# Antibody Fv replacements against nucleoid-associated protein E2O71_01140

Target, the bacterial nucleoid-associated protein E2O71_01140: MSRPPPDLTQMLQQAQELGGKLKRVQDELRHRTARATVGGGMVEVTVNGRMELVSVRINPQAVDPRDVEMLQDLVVAAVNQAMRRAQEMAQQAMQEAIGVPLGDVMGLLGSSG

Starting Fv, numbered sequentially along each chain: VH: EVQLEESGPELVKPGASVKISCKASGYSSILLGINWLRQKPGQGLEWIGWVDGSETEYNEKFKDKATLTADTSSSIVYMHLSSLTSDDNAVYFCTRKVYTKYVTYWGEGTLLTVSS VL: DILMTQTPLSLPVSLGDQASISCRSSQSLLLYNGDNDLEWYLQKPGQSPTLLIYKASNRASGVPDRFSGSGSGTDFTLKISRVEAEDLGVYYCFQDLKFPYTFGAGTKLEVK

Structure prediction before any mutation:
């Protein structure tokens, strides 16, 4: 007695189920946030799991019209750090939800975008 | 241009502690995040940690060896190294990245020698 | 932790040769925007390291065009099209995608 081989219908169902999980995680990530603060509290940036800026808070002490370059660097540093934290958060959420290796999540997020 | 001025060479005995300083001057008066690195003689670079005001991140390897602090009013960052042995012989660098210019500024390095 | 593996560890060359250095990361360095958080540094004898390449493929200011970086994800290469005496020293790859930041072990470029 031989078992029947898996058919294309089962493979398609598994692919559709994975796609559904990915979409649900991506929808949930819009509501999760990551935050970074730089310059000892001078700039704070909040980003969501879809890599969208949510808010920027700037301490007035960081605002000096004679040194705009410093404010620019603080903002870039905060955004960069917040974006990296959000990417890590998204990678972890995908790994927990669907069991894929952490390194593969960035390809999935970029392709769905 | 940013200049990072490290404290001078240190010669200490085993078991002692040392505090290395890094003063930022020039382009920026606000002390934005400072990295600390180690390079043993004839060996590669190792990242020790990062400090930005009261926030810190450490390489787990150095968590019990190094303590990073910042005095933002004077634009000085300190690295305290404890329980020194000859394994701690190295040059210690502080660095700061300026993200808008894709530039990293380096201190000249602080030579630490732990003698018997 | 992201392990950075450089090969070779020693690279003897004749001046004028092409040189190629490999760096592999244990995790992808690819960012959401398509950049890679991979840098290349050169440390000349008796000097502090200097930045050569940022984001895997961009030459830092003042770096000659004989230096080029390539690769994505986990595999990266630094090439020097014609080695000059001023290029001798130790080359490091470095990742700042996530803490702890890590360096490769270094590749010593030296004259045969």
């Amino acid at each position: 007695m031989s078992r029947p081989p898996p058919d294309l219908t089962q493979m398609l169902q598994q692919a559709q189920e994975l796609g559904g999980k990915l979409k649900r995680v991506q929808d949930e990530l819009r509501h999760r946030t990551a935050r970074a603060t730089v310059g000892g509290g001078m700039v704070e940036v909040t980003v969501n799991g879809r890599m969208e800026l949510v808010s920027v808070r700037i301490n007035p002490q960081a605002v000096d019209p004679r040194d705009v370059e410093m404010l620019q660097d603080l903002v870039v540093a905060a955004v960069n750090q917040a974006m990296r934290r959000a990417q890590e958060m998204a990678q972890q959420a995908m790994q927990e939800a669907i069991g894929v290796p952490l390194g593969d999540v960035m390809g999935l997020l970029g392709s769905s975008g | 241009e940013v200049q990072l001025e490290e404290s001078g060479p240190e010669l200490v005995k085993p078991g002692a502690s040392v505090k290395i300083s890094c003063k930022a001057s020039g382009y920026s008066s606000i002390l934005l995040g400072i990295n600390w690195l180690r390079q043993k003689p004839g060996q590669g670079l190792e990242w020790i940690g990062w400090v930005d005001g009261s926030e810190t991140e450490y390489n787990e390897k150095f968590k019990d060896k190094a303590t990073l602090t910042a005095d933002t009013s004077s634009s000085i960052v300190y690295m305290h190294l404890s329980s020194l042995t000859s394994d701690d012989n190295a040059v210690y660098f502080c660095t700061r990245k300026v993200y808008t210019k894709y530039v990293t500024y380096w201190g000249e390095g602080t030579l630490l020698t732990v003698s018997s | 932790d992201i392990l950075m593996t450089q090969t070779p560890l020693s690279l003897p060359v004749s001046l004028g040769d092409q040189a190629s250095i490999s760096c592999r990361s244990s995790q992808s360095l690819l960012l959401y925007n398509g950049d890679n958080d991979l840098e290349w540094y050169l440390q000349k004898p008796g000097q502090s390291p200097t930045l050569l390449i940022y984001k895997a493929s961009n030459r830092a200011s003042g770096v000659p065009d004989r230096f080029s970086g390539s690769g994505s994800g986990t595999d990266f290469t630094l090439k020097i099209s014609r080695v000059e005496a001023e290029d001798l020293g130790v080359y490091y790859c470095f990742q700042d995608l996530k803490f702890p930041y890590t360096f490769g072990a270094g590749t010593k470029l030296e004259v045969k």

All structures and binding effects described here are computed predictions, and none was measured.

## 1. Heavy-chain E55D

In the starting design, heavy-chain E55 in CDR-H2 only grazed target T37. Replacing it with aspartate did not appreciably alter predicted binding, and the starting design remained the parent. D55 formed a salt bridge with target R85, but the contacts did not explain why this brought no benefit.

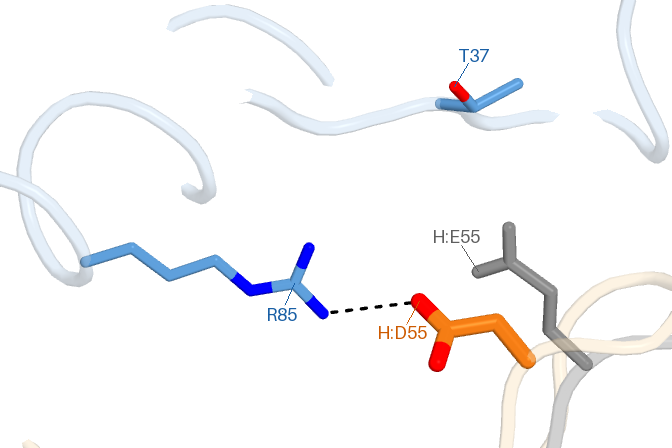
Heavy-chain E55D near target T37 and R85, with the old side chain in gray, the new one in orange and target residues in blue. These views use one predicted model apiece and draw its polar contacts as dashes; only those that persist from model to model count as bonds in the text.

## 2. Heavy-chain L32S

Heavy-chain L32 in CDR-H1 packed against target V38 and L74. With serine introduced, the predicted affinity fell, and the mutant was discarded. S32 made only marginal contact with target D73 and L74, and light-chain L31 lost its packing on target R84. New packing by heavy-chain L31 and Y99 did not compensate. A small polar side chain was probably unable to cover the hydrophobic patch that leucine had occupied.

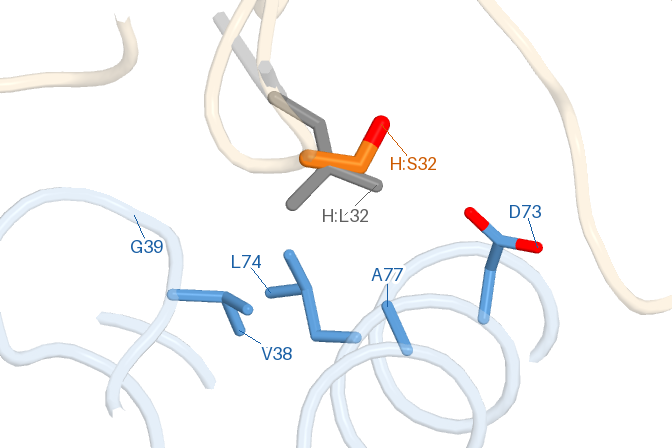
Heavy-chain L32S with target V38, G39, D73, L74 and A77.

## 3. Heavy-chain Y99E

Heavy-chain Y99 in CDR-H3 lay against target V76 and A77 and hydrogen-bonded through its backbone to target D73. The modelled interaction benefited from the replacement with glutamate, and this mutant became the parent.

E99 packed against and hydrogen-bonded to target N80, and formed a salt bridge with target R84. Heavy-chain Y27 also gained contacts with target M70 and D73. In exchange, heavy-chain R96 lost its salt bridge to target D73, and heavy-chain T100 lost its backbone bond to that residue and its packing on target Q72. Placing a carboxylate at the polar, basic stretch of the helix appeared to outweigh these losses.

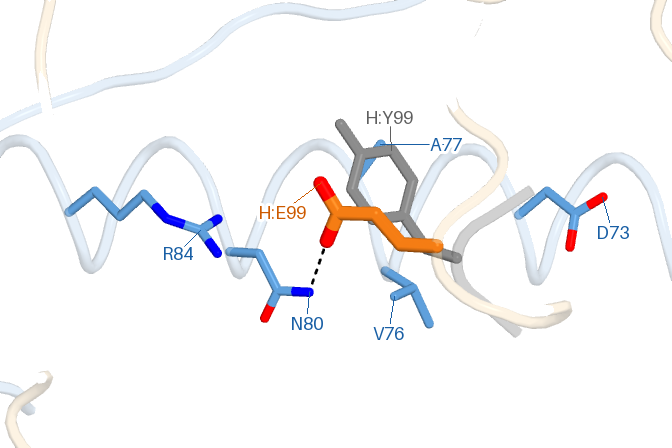
Heavy-chain Y99E with target D73, V76, A77, N80 and R84.

## 4. Heavy-chain G53D/light-chain S28T

Heavy-chain G53 in CDR-H2 lightly touched target G40, while light-chain S28 in CDR-L1 had no persistent target contact. The two replacements together undermined the predicted interaction and were not retained.

D53 packed against target G40, and T28 brushed target G103 and M106. Elsewhere, heavy-chain E55 gained a hydrogen bond to target T37, but heavy-chain D52 lost its packing on target V38. A second aspartate may have crowded CDR-H2 against the target's glycine loop, although neither replacement was tested alone.

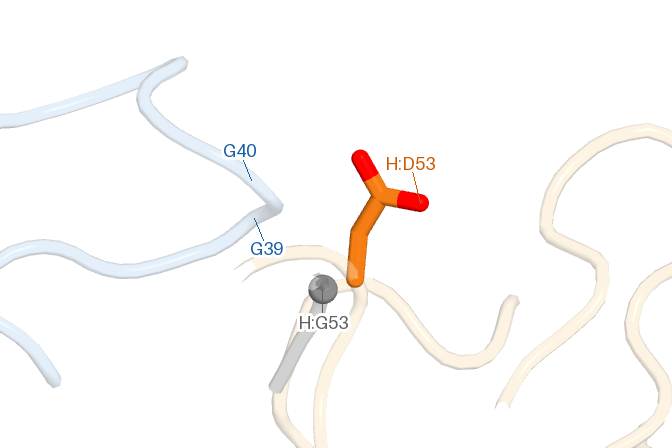
Heavy-chain G53D with target G39 and G40.

## 5. Light-chain K98R

Light-chain K98 in CDR-L3 packed against target E88. In this binder, arginine left computed binding essentially unchanged, and the parent was kept. R98 preserved the packing and added a hydrogen bond to target Q91, while heavy-chain Y27 lost its packing on target M70 and D73. Either long, basic side chain seemed to suit the position beside the target glutamate.

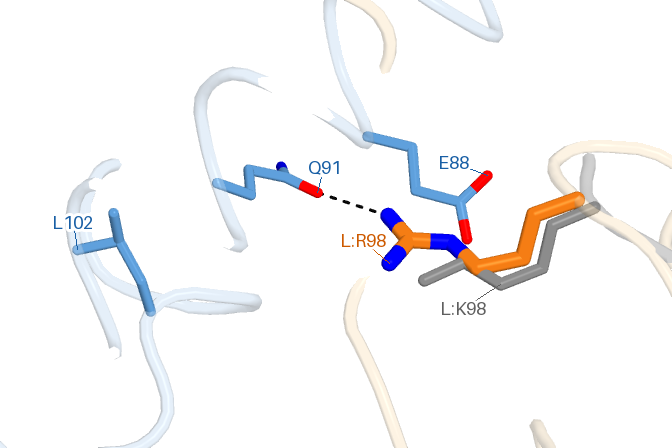
Light-chain K98R with target E88, Q91 and L102.

## 6. Heavy-chain L31I

Heavy-chain L31 in CDR-H1 made only glancing contact with target G39. With isoleucine introduced, the expected affinity held steady, and the replacement was not adopted. I31 sat just as loosely beside target G39 and G40, and heavy-chain Y27 shifted its contact from target D73 to D67. Exchanging isomers at such a lightly engaged position probably changed little of the buried surface.

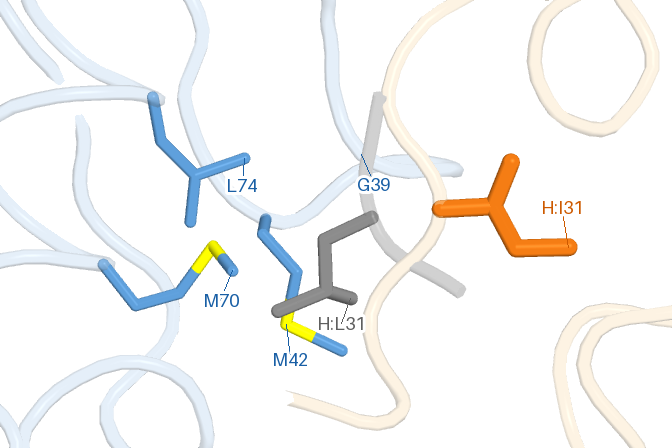
Heavy-chain L31I with target G39, M42, M70 and L74.

## 7. Light-chain S28D

Light-chain S28, which did not consistently reach the target, was replaced with aspartate. The modelled interaction was largely unaffected, so the parent stood. D28 likewise found no lasting partner, suggesting that the added charge lay outside the interface. Heavy-chain Y27 lost its packing on target M70, and heavy-chain K97 no longer lay close to the like-charged target R84.

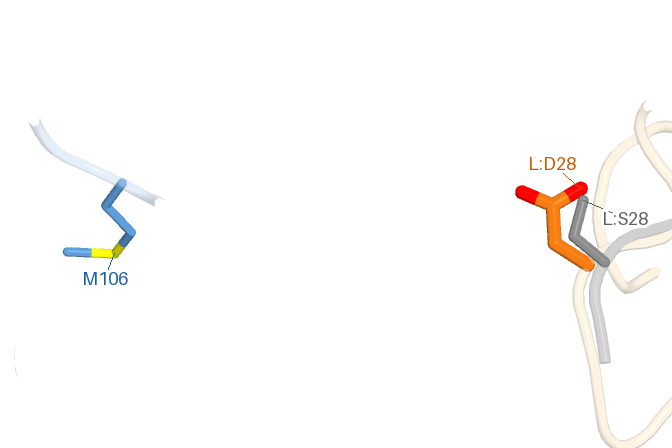
Light-chain S28D with target M106.

## 8. Heavy-chain Y27H/light-chain L97I

Heavy-chain Y27 in CDR-H1 packed against target M70 and D73 and hydrogen-bonded to the latter. Light-chain L97 in CDR-L3 skimmed target R84 and Q87. The predicted interaction was undisturbed by the paired replacements, and neither was carried forward.

H27 only grazed target D67 and M70, I97 kept the light contacts of leucine, and light-chain D96 gained a backbone hydrogen bond to target R84. The tyrosine's contacts, which also came and went in other mutants, probably contributed little, though the new bond could have masked a loss.

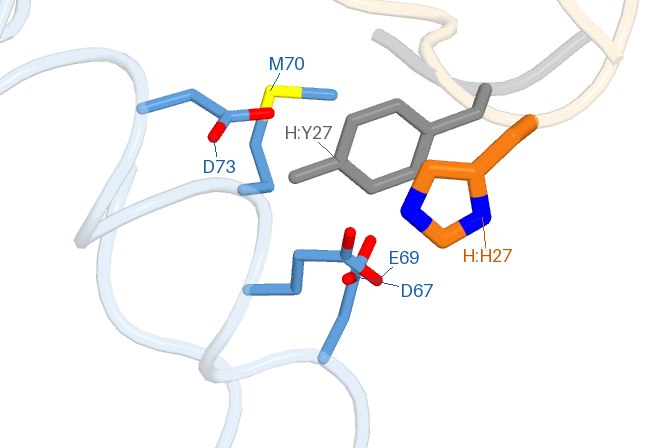
Heavy-chain Y27H with target D67, E69, M70 and D73.

## 9. Heavy-chain T100S/light-chain S28N

Heavy-chain T100 in CDR-H3 hydrogen-bonded to target D73 and packed against D73 and V76, whereas light-chain S28 had no regular partner. In this binder, the two replacements did not noticeably alter predicted binding, and the parent was retained. S100 reproduced the contacts of threonine, presumably because it kept the hydroxyl group, and N28 stayed clear of the target.

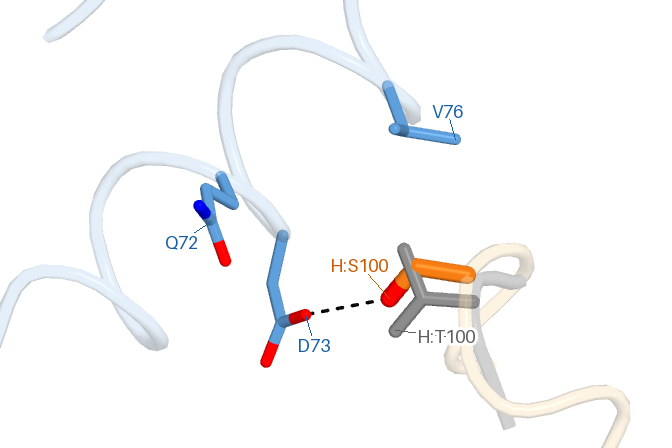
Heavy-chain T100S with target Q72, D73 and V76.

## 10. Heavy-chain L31I/E55D

Heavy-chain L31 bordered target G39, and in the current parent heavy-chain E55 formed a salt bridge with target R85. With both replacements introduced, the computed affinity stayed about level, and the mutant was set aside. I31 remained in weak contact with target G39 and G40, D55 maintained the salt bridge, and heavy-chain Y27 switched its hydrogen bond from target D73 to E69. Either length of acidic side chain could apparently reach the target arginine.

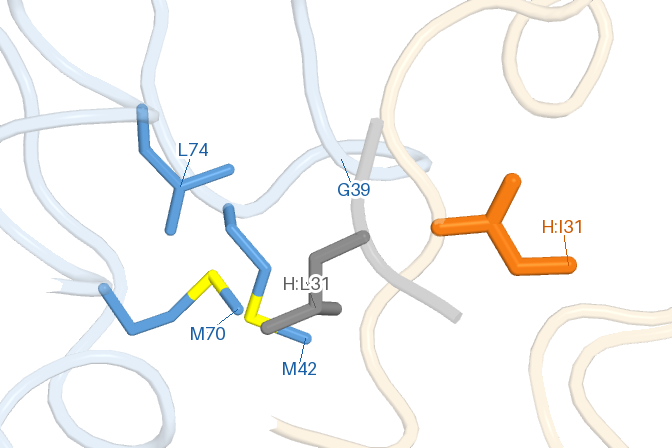
Heavy-chain L31I with target G39, M42, M70 and L74.

## 11. Heavy-chain T100S

Heavy-chain T100, which contacted target D73 and V76, was replaced with serine on its own. The predicted interaction with this variant was essentially unaffected, leaving the parent in place. S100 again kept both the hydrogen bond to target D73 and the packing, while heavy-chain Y27 lost its packing on target M70 and D73. The threonine methyl group therefore seemed dispensable.

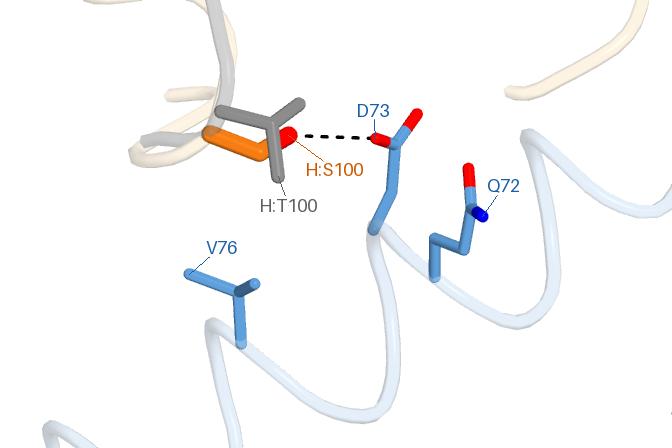
Heavy-chain T100S with target Q72, D73 and V76.

## 12. Heavy-chain T100R

Arginine was introduced at heavy-chain T100, whose contacts were confined to target D73 and V76. Due to this replacement, the modelled interaction was reinforced, and the mutant became the parent, now carrying heavy-chain Y99E/T100R.

R100 formed salt bridges with target E69 and D73, hydrogen-bonded to the E69 backbone, and packed against target Q72 and V76. The two target acids lay one helical turn apart. A long, positively charged side chain could span them while resting along the helix, which likely explained why arginine helped where serine had not.

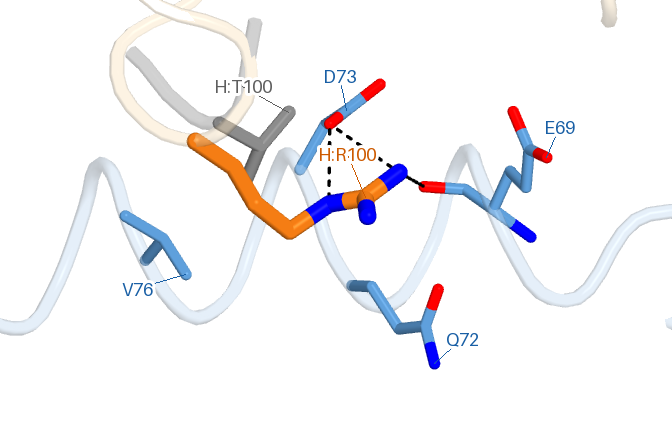
Heavy-chain T100R with target E69, Q72, D73 and V76.

## 13. Light-chain L31F/K98R

Light-chain L31 in CDR-L1 made only slight contact with target R84 and Q87, and light-chain K98 rested against target E88. In this binder, the two replacements boosted predicted binding, and both were carried into the new parent.

F31 packed against target M83 and R84, and R98 again added a hydrogen bond to target Q91. Heavy-chain E57 gained a salt bridge with target R85, light-chain D96 a backbone bond to target R84, and light-chain F99 packing on target Q81, while heavy-chain E99 lost its packing on target N80. The aromatic ring may have covered the methionine and the arginine's aliphatic stem better than leucine did. K98R alone had been neutral in an earlier parent, but L31F was never tested separately, so the gain could be assigned only to the pair.

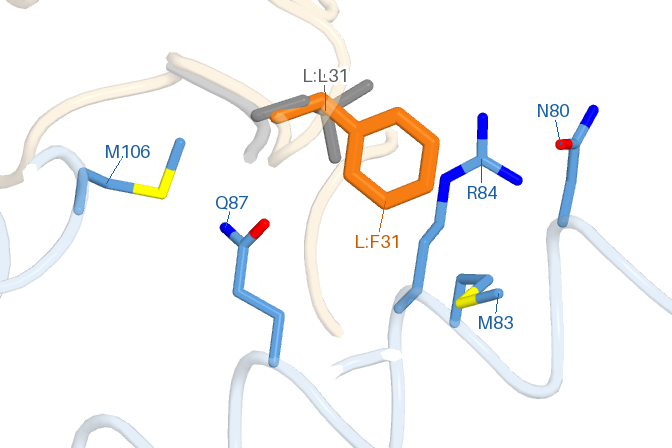
Light-chain L31F with target N80, M83, R84, Q87 and M106.

## 14. Heavy-chain S29N/R100Y

Heavy-chain S29 in CDR-H1 grazed target D73, while heavy-chain R100 bridged target E69 and D73 and packed against Q72 and V76. With both replacements introduced, the predicted affinity fell sharply, and the mutant was rejected.

No reliable binding arrangement was obtained, so new contacts could not be assigned. Removing the positive charge that faced the acidic patch was a plausible cause, although the uncharged threonine and serine had been accommodated there earlier. The bulky tyrosine ring or the accompanying S29N may therefore also have contributed.

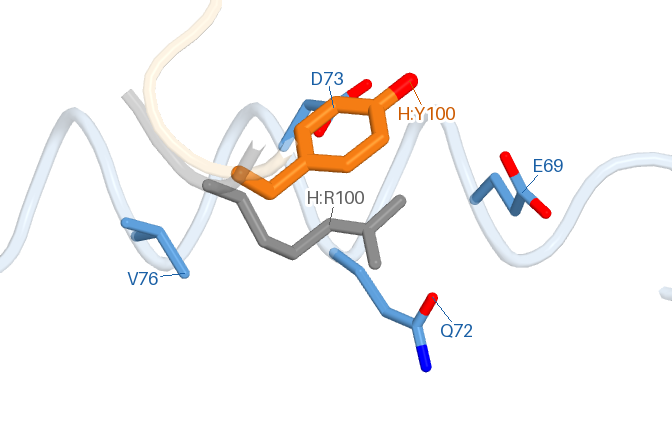
Heavy-chain R100Y, overlaid on the parent's pose, with target E69, Q72, D73 and V76.

## 15. Heavy-chain E57G

Heavy-chain E57 in CDR-H2 formed a salt bridge with target R85. The computed interaction suffered when it was replaced with glycine, and the parent was kept.

G57 had no sustained target contact. Heavy-chain D52 also lost its hydrogen bond to the target G40 backbone, and packing was lost between heavy-chain L31 and target L74 and between light-chain F99 and target Q81. New contacts by heavy-chain Y27 and I30 did not make up the difference. Loss of the charge pair, perhaps compounded by a more flexible backbone, was the likely reason.

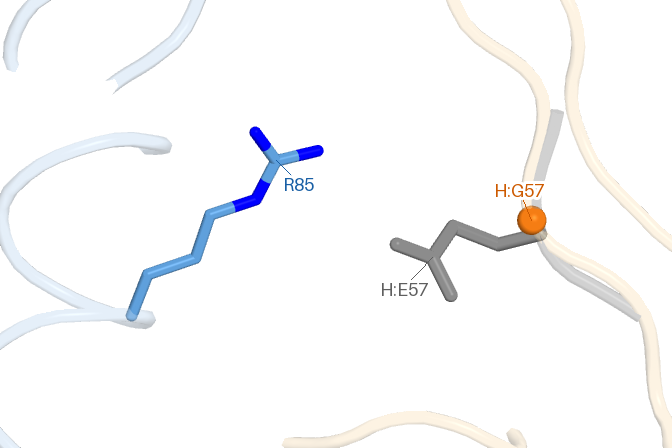
Heavy-chain E57G with target R85.

## Final design and preferences of the target

The best design was mutant 13, which carried heavy-chain Y99E/T100R and light-chain L31F/K98R. It was predicted to bind far better than the starting design, with a confidently modelled interface.

Final sequence: VH: EVQLEESGPELVKPGASVKISCKASGYSSILLGINWLRQKPGQGLEWIGWVDGSETEYNEKFKDKATLTADTSSSIVYMHLSSLTSDDNAVYFCTRKVERKYVTYWGEGTLLTVSS VL: DILMTQTPLSLPVSLGDQASISCRSSQSLLFYNGDNDLEWYLQKPGQSPTLLIYKASNRASGVPDRFSGSGSGTDFTLKISRVEAEDLGVYYCFQDLRFPYTFGAGTKLEVK

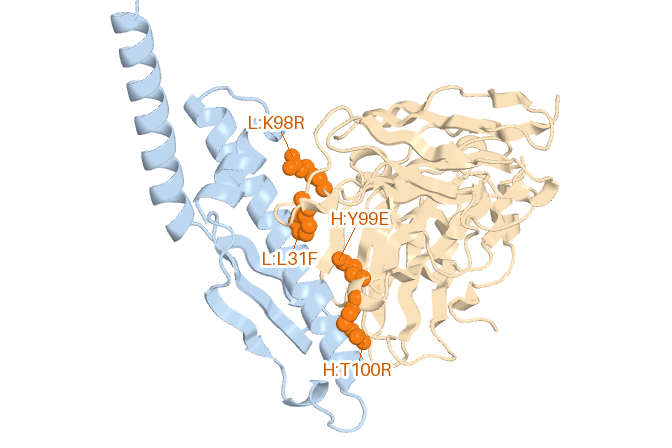
The final complex, with the target in pale blue, the binder in pale orange and the side chains that differ from the start as orange spheres.

The predictions favored a binder that matched the changing charge along the target helix. At the acidic end, target E69 and D73 called for long basic side chains, supplied by heavy-chain R100 and K101. Farther along, acids were preferred: heavy-chain E99 engaged target N80 and R84, light-chain D37 also paired with R84, and heavy-chain E55 and E57 paired with target R85.

The favored design also covered nonpolar surface, with heavy-chain L31 and L32 on target L74, light-chain F31 on target M83 and R84, and light-chain Y32 on target M51 and M83. Heavy-chain D52 hydrogen-bonded to the backbone of target G39 and G40, and the light-chain L30 and Y32 backbones bonded to target Q87.

The predictions argued against a small polar residue at heavy-chain 32 and against removing the acid at heavy-chain 57. Heavy-chain S29N/R100Y and heavy-chain G53D/light-chain S28T were disfavored as pairs. Conservative exchanges at heavy-chain 31 and 55, and aspartate or asparagine at light-chain 28, offered no predicted advantage.